Substitutions in a minibinder against an Arthrobacter Hpt domain-containing protein

The starting design was a 65-residue minibinder that laid two helices across a mostly helical face of an Hpt domain-containing protein from Arthrobacter. Every structure and outcome here was computed, and none was measured.

Target: MIDYAIESLPLYSPGTLKDLERELENPEACNAFVQISIGMWDQRFYRLSRAAEDRDERLLMDVILSIESSSRMLGLLQLAALAGVLKTRLKHQDLDGVVGLLPSLEQCGTRSMRELQAAYPA

Starting design: MSKYNPKAPLRDVKIIALAVAEKVTPEQVEKFKKAFIKSYEEVLDDEDLQKIADVFDEIIEELKK

On the binder's first helix, D12 formed salt bridges with target R44 and R47, while I15, I16, A19 and V20 covered a nonpolar patch made by target F33, I36 and M40. On the second, F32 nestled among target L20, L24, F33 and M73, and V43 reached target L65. Each step modified the current lead, the best design up to that point, and substitutions were carried forward only when they improved on it.

The first step was D12S. Besides its salt bridges, the aspartate touched target M40 and hydrogen-bonded to target S66. The variant was predicted to bind far more weakly and could not be placed reliably. Serine probably failed to supply the charge that suited the arginines.

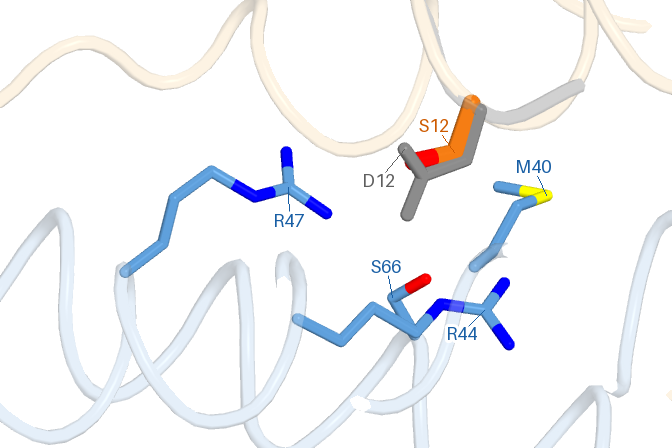
D12S laid onto the earlier pose, with the old side chain gray, the new one orange, and target M40, R44, R47 and S66 blue. Each close-up shows one of several predicted models, with close polar atoms joined by dashes; the text follows the consensus of the predictions, so the two can differ.

D12P replaced the same salt-bridging aspartate with proline. It underperformed severely in silico, with no dependable pose. Proline lacks the charge and may also have distorted the helix.

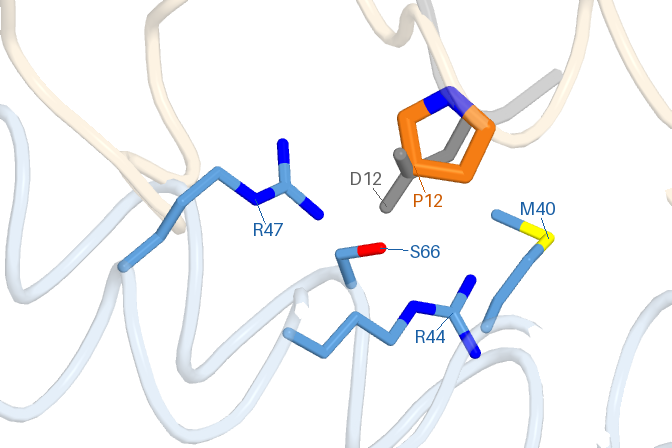
D12P laid onto the earlier pose, beside target M40, R44, R47 and S66.

K23N and K31Y came together. In the first helix, K23 touched target E28 and made a backbone hydrogen bond to target N26; in the second, K31 lay against target E23. The pair was predicted to impair binding greatly, and its placement was uncertain. Removing positive charge beside an acidic stretch may have hurt, though neither substitution was tested alone.

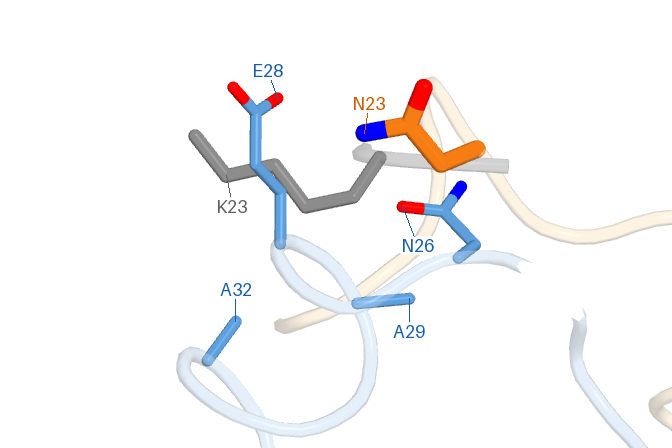
K23N near target N26, E28, A29 and A32.

P6L altered a loop residue ahead of the first helix that had no lasting target contact. It outperformed the starting design in silico and became the current lead. Binder L6 and K7 made backbone hydrogen bonds to target D62, and binder Y4 settled against target M61 and L65, although binder E42 lost its salt bridge to target R72. Removing the rigid proline plausibly let the loop approach the target.

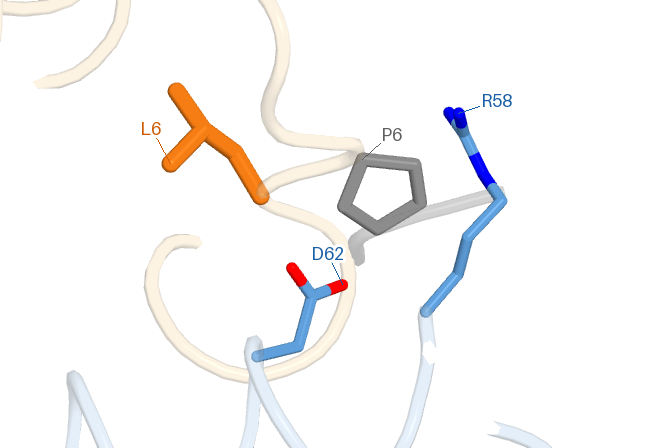
P6L near target R58 and D62.

D12K reversed the charge of the aspartate, which now contacted target M40, R44 and S66. Predicted binding was much weaker, and no reliable pose emerged. Target arginines would likely repel lysine, but the loss common to all three replacements was the carboxylate.

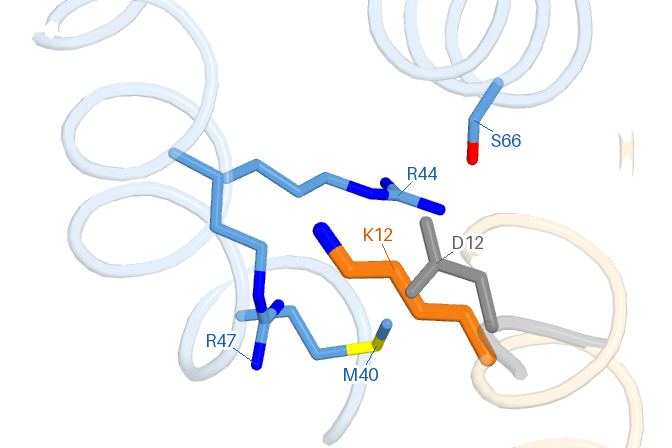
D12K laid onto the earlier pose, beside target M40, R44, R47 and S66.

The next step paired A8E with I15L in the first helix, where A8 touched target D62 and V63, and I15 touched target I36 and M40. Predicted binding was about unchanged. E8 gained a salt bridge to target R47 and contact with target L59, whereas L15 only grazed target I36. The effects may have cancelled, or both may have been small.

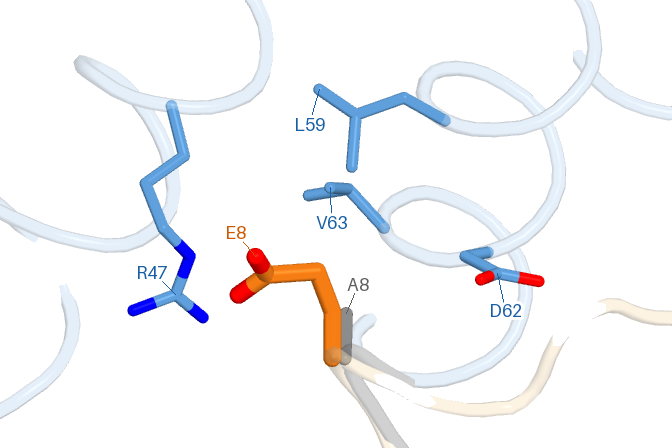
A8E among target R47, L59, D62 and V63.

P9I changed a first-helix proline resting on target D62 and S66. The variant was predicted to bind far more tightly and took over as the current lead. I9 kept those contacts and added target L65, which binder V43 also met, while binder S39 gained a backbone hydrogen bond to target S69. Isoleucine probably covered the nonpolar surface better, and it restored a backbone NH.

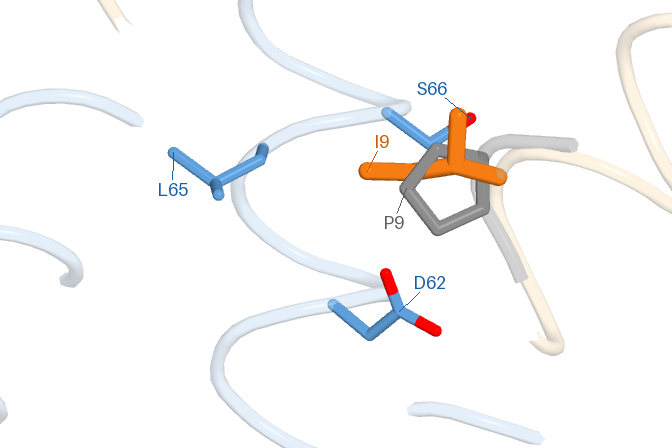
P9I beside target D62, L65 and S66.

Y4A was combined with I16K. The loop tyrosine lay on target M61 and L65, and the isoleucine on target F33 and M40. This variant underperformed in silico. A4 merely brushed target D62, while K16 kept the isoleucine's partners, reached target S37 and hydrogen-bonded to target S70. Losing the aromatic ring, putting a charge in a nonpolar patch, or both could have been responsible.

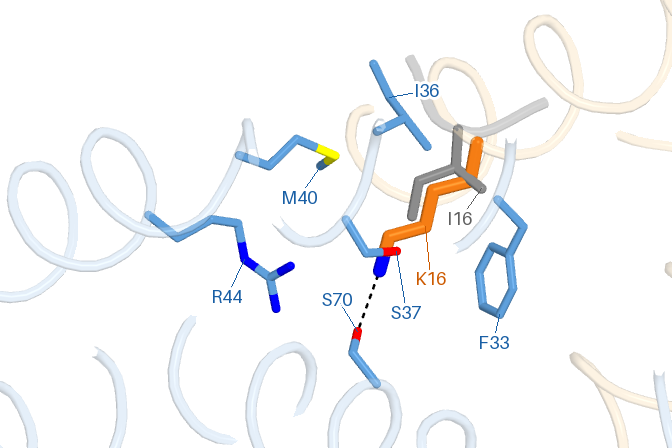
I16K among target F33, I36, S37, M40, R44 and S70.

K7R and V20S changed opposite ends of the first helix, where K7 made a backbone hydrogen bond to target D62 and V20 touched target A29 and F33. Together they were predicted to impair binding severely. R7 preserved the backbone bond, but S20 only skimmed target A29, A32 and F33, making lost nonpolar contact the likelier cause.

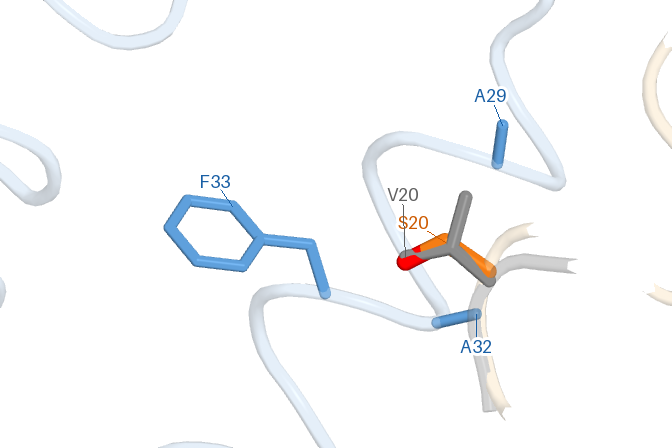
V20S near target A29, A32 and F33.

In the second helix, F36M and V43D replaced residues touching target M73 and L65, respectively. The pair was predicted to improve binding, and both joined the current lead. Each kept its partner, and D43 added salt bridges to target K87 and K91 despite lying near target E68. Binder Y40 also gained contact with target L65 and S66. The salt bridges offered a plausible explanation, but the methionine's share could not be separated.

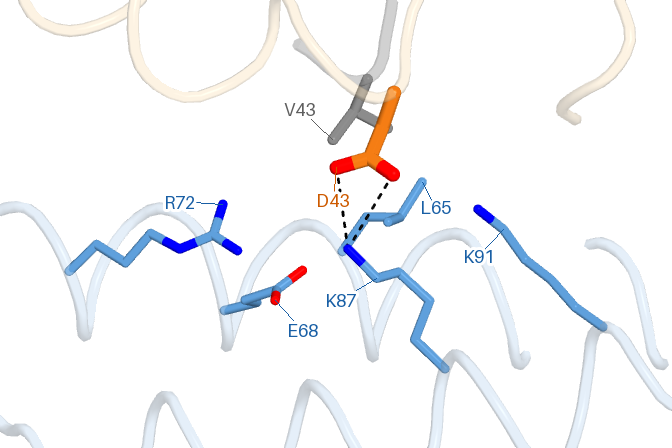
V43D among target L65, E68, R72, K87 and K91.

N5M was tried with V20L. In the loop, N5 touched target R58 and made a backbone hydrogen bond to target D62; V20 sat against target F33. The variant underperformed the current lead by a wide margin in silico. M5 shifted to target L65 and binder L20 to target A29, while binder L6 and I9 lost contacts with target D62. A displaced loop or an ill-fitting leucine might have contributed.

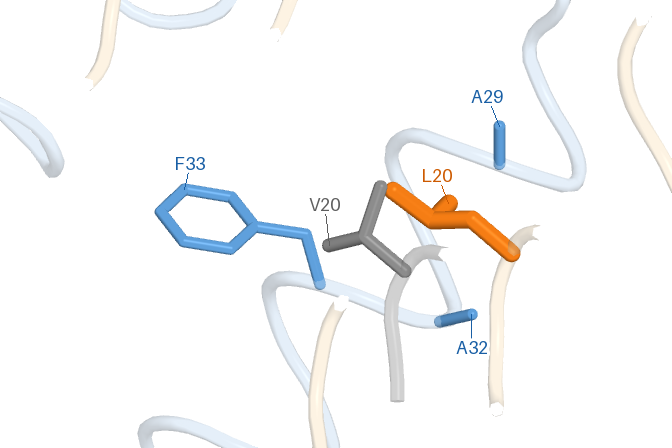
V20L near target A29, A32 and F33.

R11E reversed a positive charge in the first helix that lay against target R47. Predicted binding stayed about level. E11 formed a salt bridge with that arginine, but binder K7 now lay near it too, perhaps offsetting the benefit.

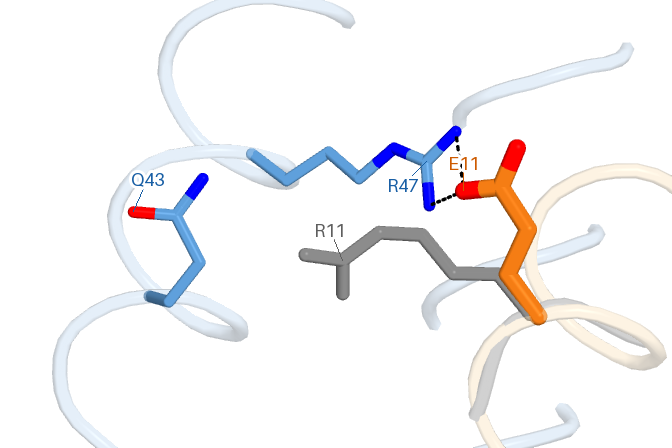
R11E beside target Q43 and R47.

A8E was then tried alone, replacing an alanine that touched target D62 and V63 and made a backbone hydrogen bond to the former. It roughly matched the current lead in silico. E8 again reached target L59 and R47, suggesting that this salt bridge added little, as is common where water competes for charges.

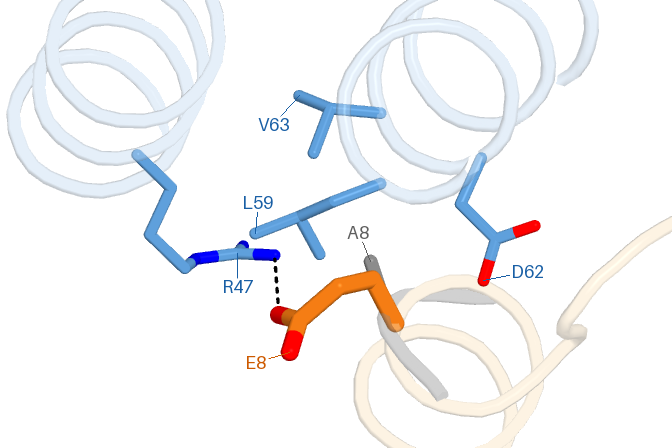
A8E beside target R47, L59, D62 and V63.

A8L put a larger nonpolar residue at the same site by target D62 and V63. There was no clear change in predicted binding. L8 added contact with target R47 and L59, but alanine was apparently sufficient.

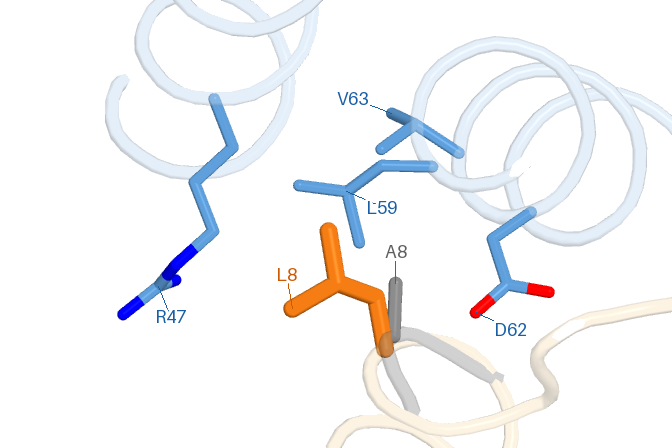
A8L beside target R47, L59, D62 and V63.

I16M accompanied S39Q. I16 covered target F33, I36 and M40, while S39, in the second helix, touched target M73 and hydrogen-bonded to target S69. The variant was predicted to bind about as tightly as the current lead. M16 also reached target S70, and Q39 hydrogen-bonded to target R72. Both retained the old partners, which may have mattered more than the additions.

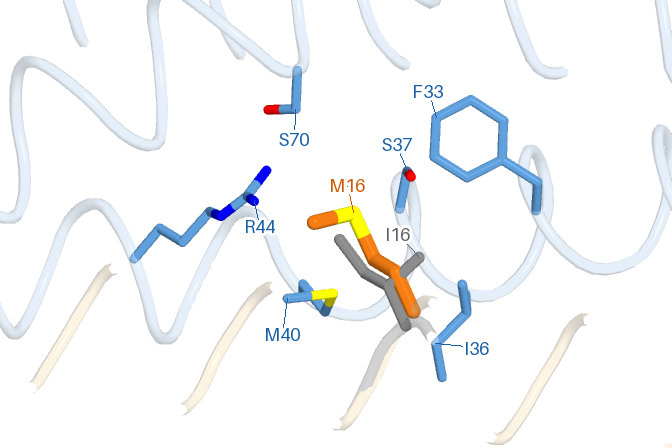
I16M among target F33, I36, S37, M40, R44 and S70.

Q28A shortened a second-helix residue hydrogen-bonded to target N26. The effect was neutral in silico. A28 made only faint contact with target L24, but binder K31 gained a salt bridge to target E25, possibly compensating.

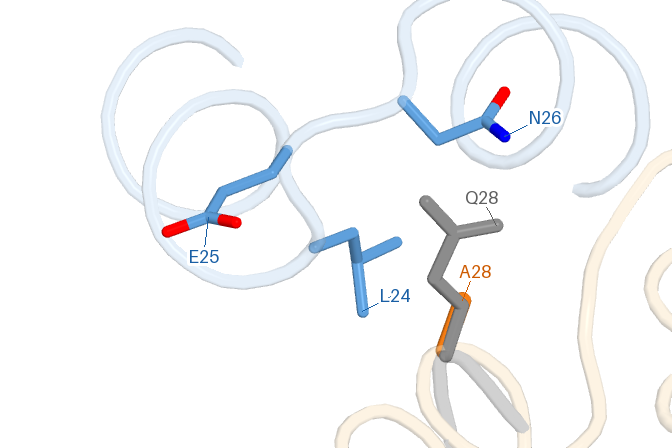
Q28A near target L24, E25 and N26.

L6I and V24A altered two loop residues: L6 made a backbone hydrogen bond to target D62, and V24, between the helices, touched target N26 and A29. The variant outperformed the current lead in silico, and both substitutions were kept. The new residues scarcely met those partners, but binder I9 gained a backbone hydrogen bond to target D62 and contact with target S66, and binder K23 reached target A29. Neighboring residues may have seated better, though the contacts did not clearly explain the gain or assign it to either substitution.

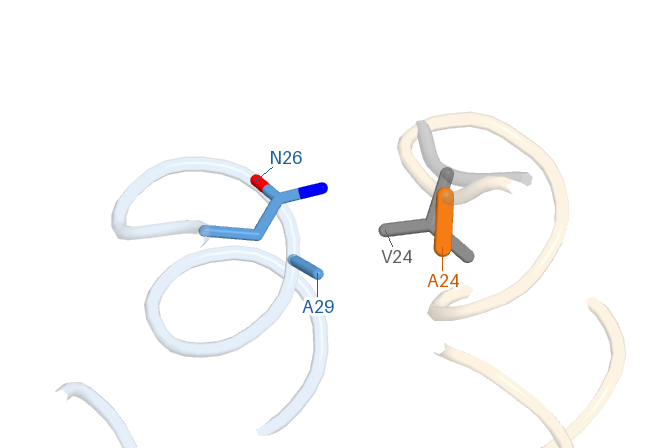
V24A near target N26 and A29.

That variant was the best overall. Relative to the start it carried P6I, P9I, V24A, F36M and V43D, and it was predicted to bind far more tightly, with a confidently modelled interface.

Final design: MSKYNIKAILRDVKIIALAVAEKATPEQVEKFKKAMIKSYEEDLDDEDLQKIADVFDEIIEELKK

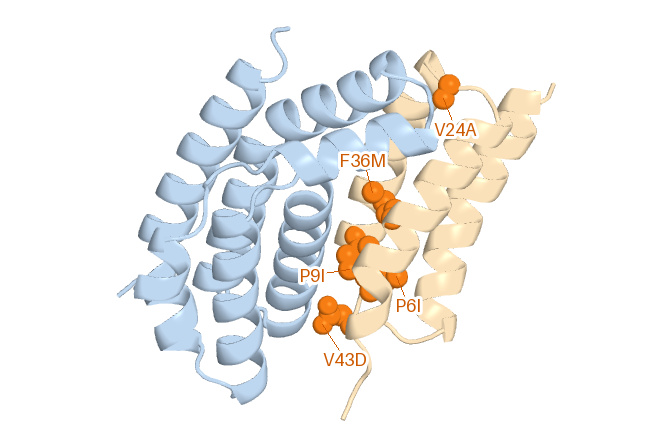
The final complex, with the target pale blue, the binder pale orange and side chains that differ from the start as orange spheres.

Against this target, the predictions favored aspartate at binder position 12, facing target R44 and S66, and nonpolar residues over target F33, I36 and M40, with isoleucine or methionine at 16 and valine at 20. They also favored isoleucine at 9 against target L65 and a leading loop able to approach target D62. Aspartate at 43, near target K87 and K91, was favored together with methionine at 36, as was alanine at 24 together with isoleucine at 6. Binder F32 stayed in its nonpolar site but was never varied.

The predictions argued against proline at binder positions 6 and 9 and against replacing D12. Less directly, since the evidence came from pairs, they cautioned against charge at 16, serine or leucine at 20, and removing binder Y4, N5 or the lysines at 23 and 31. Extra salt bridges to target R47 brought no clear predicted gain.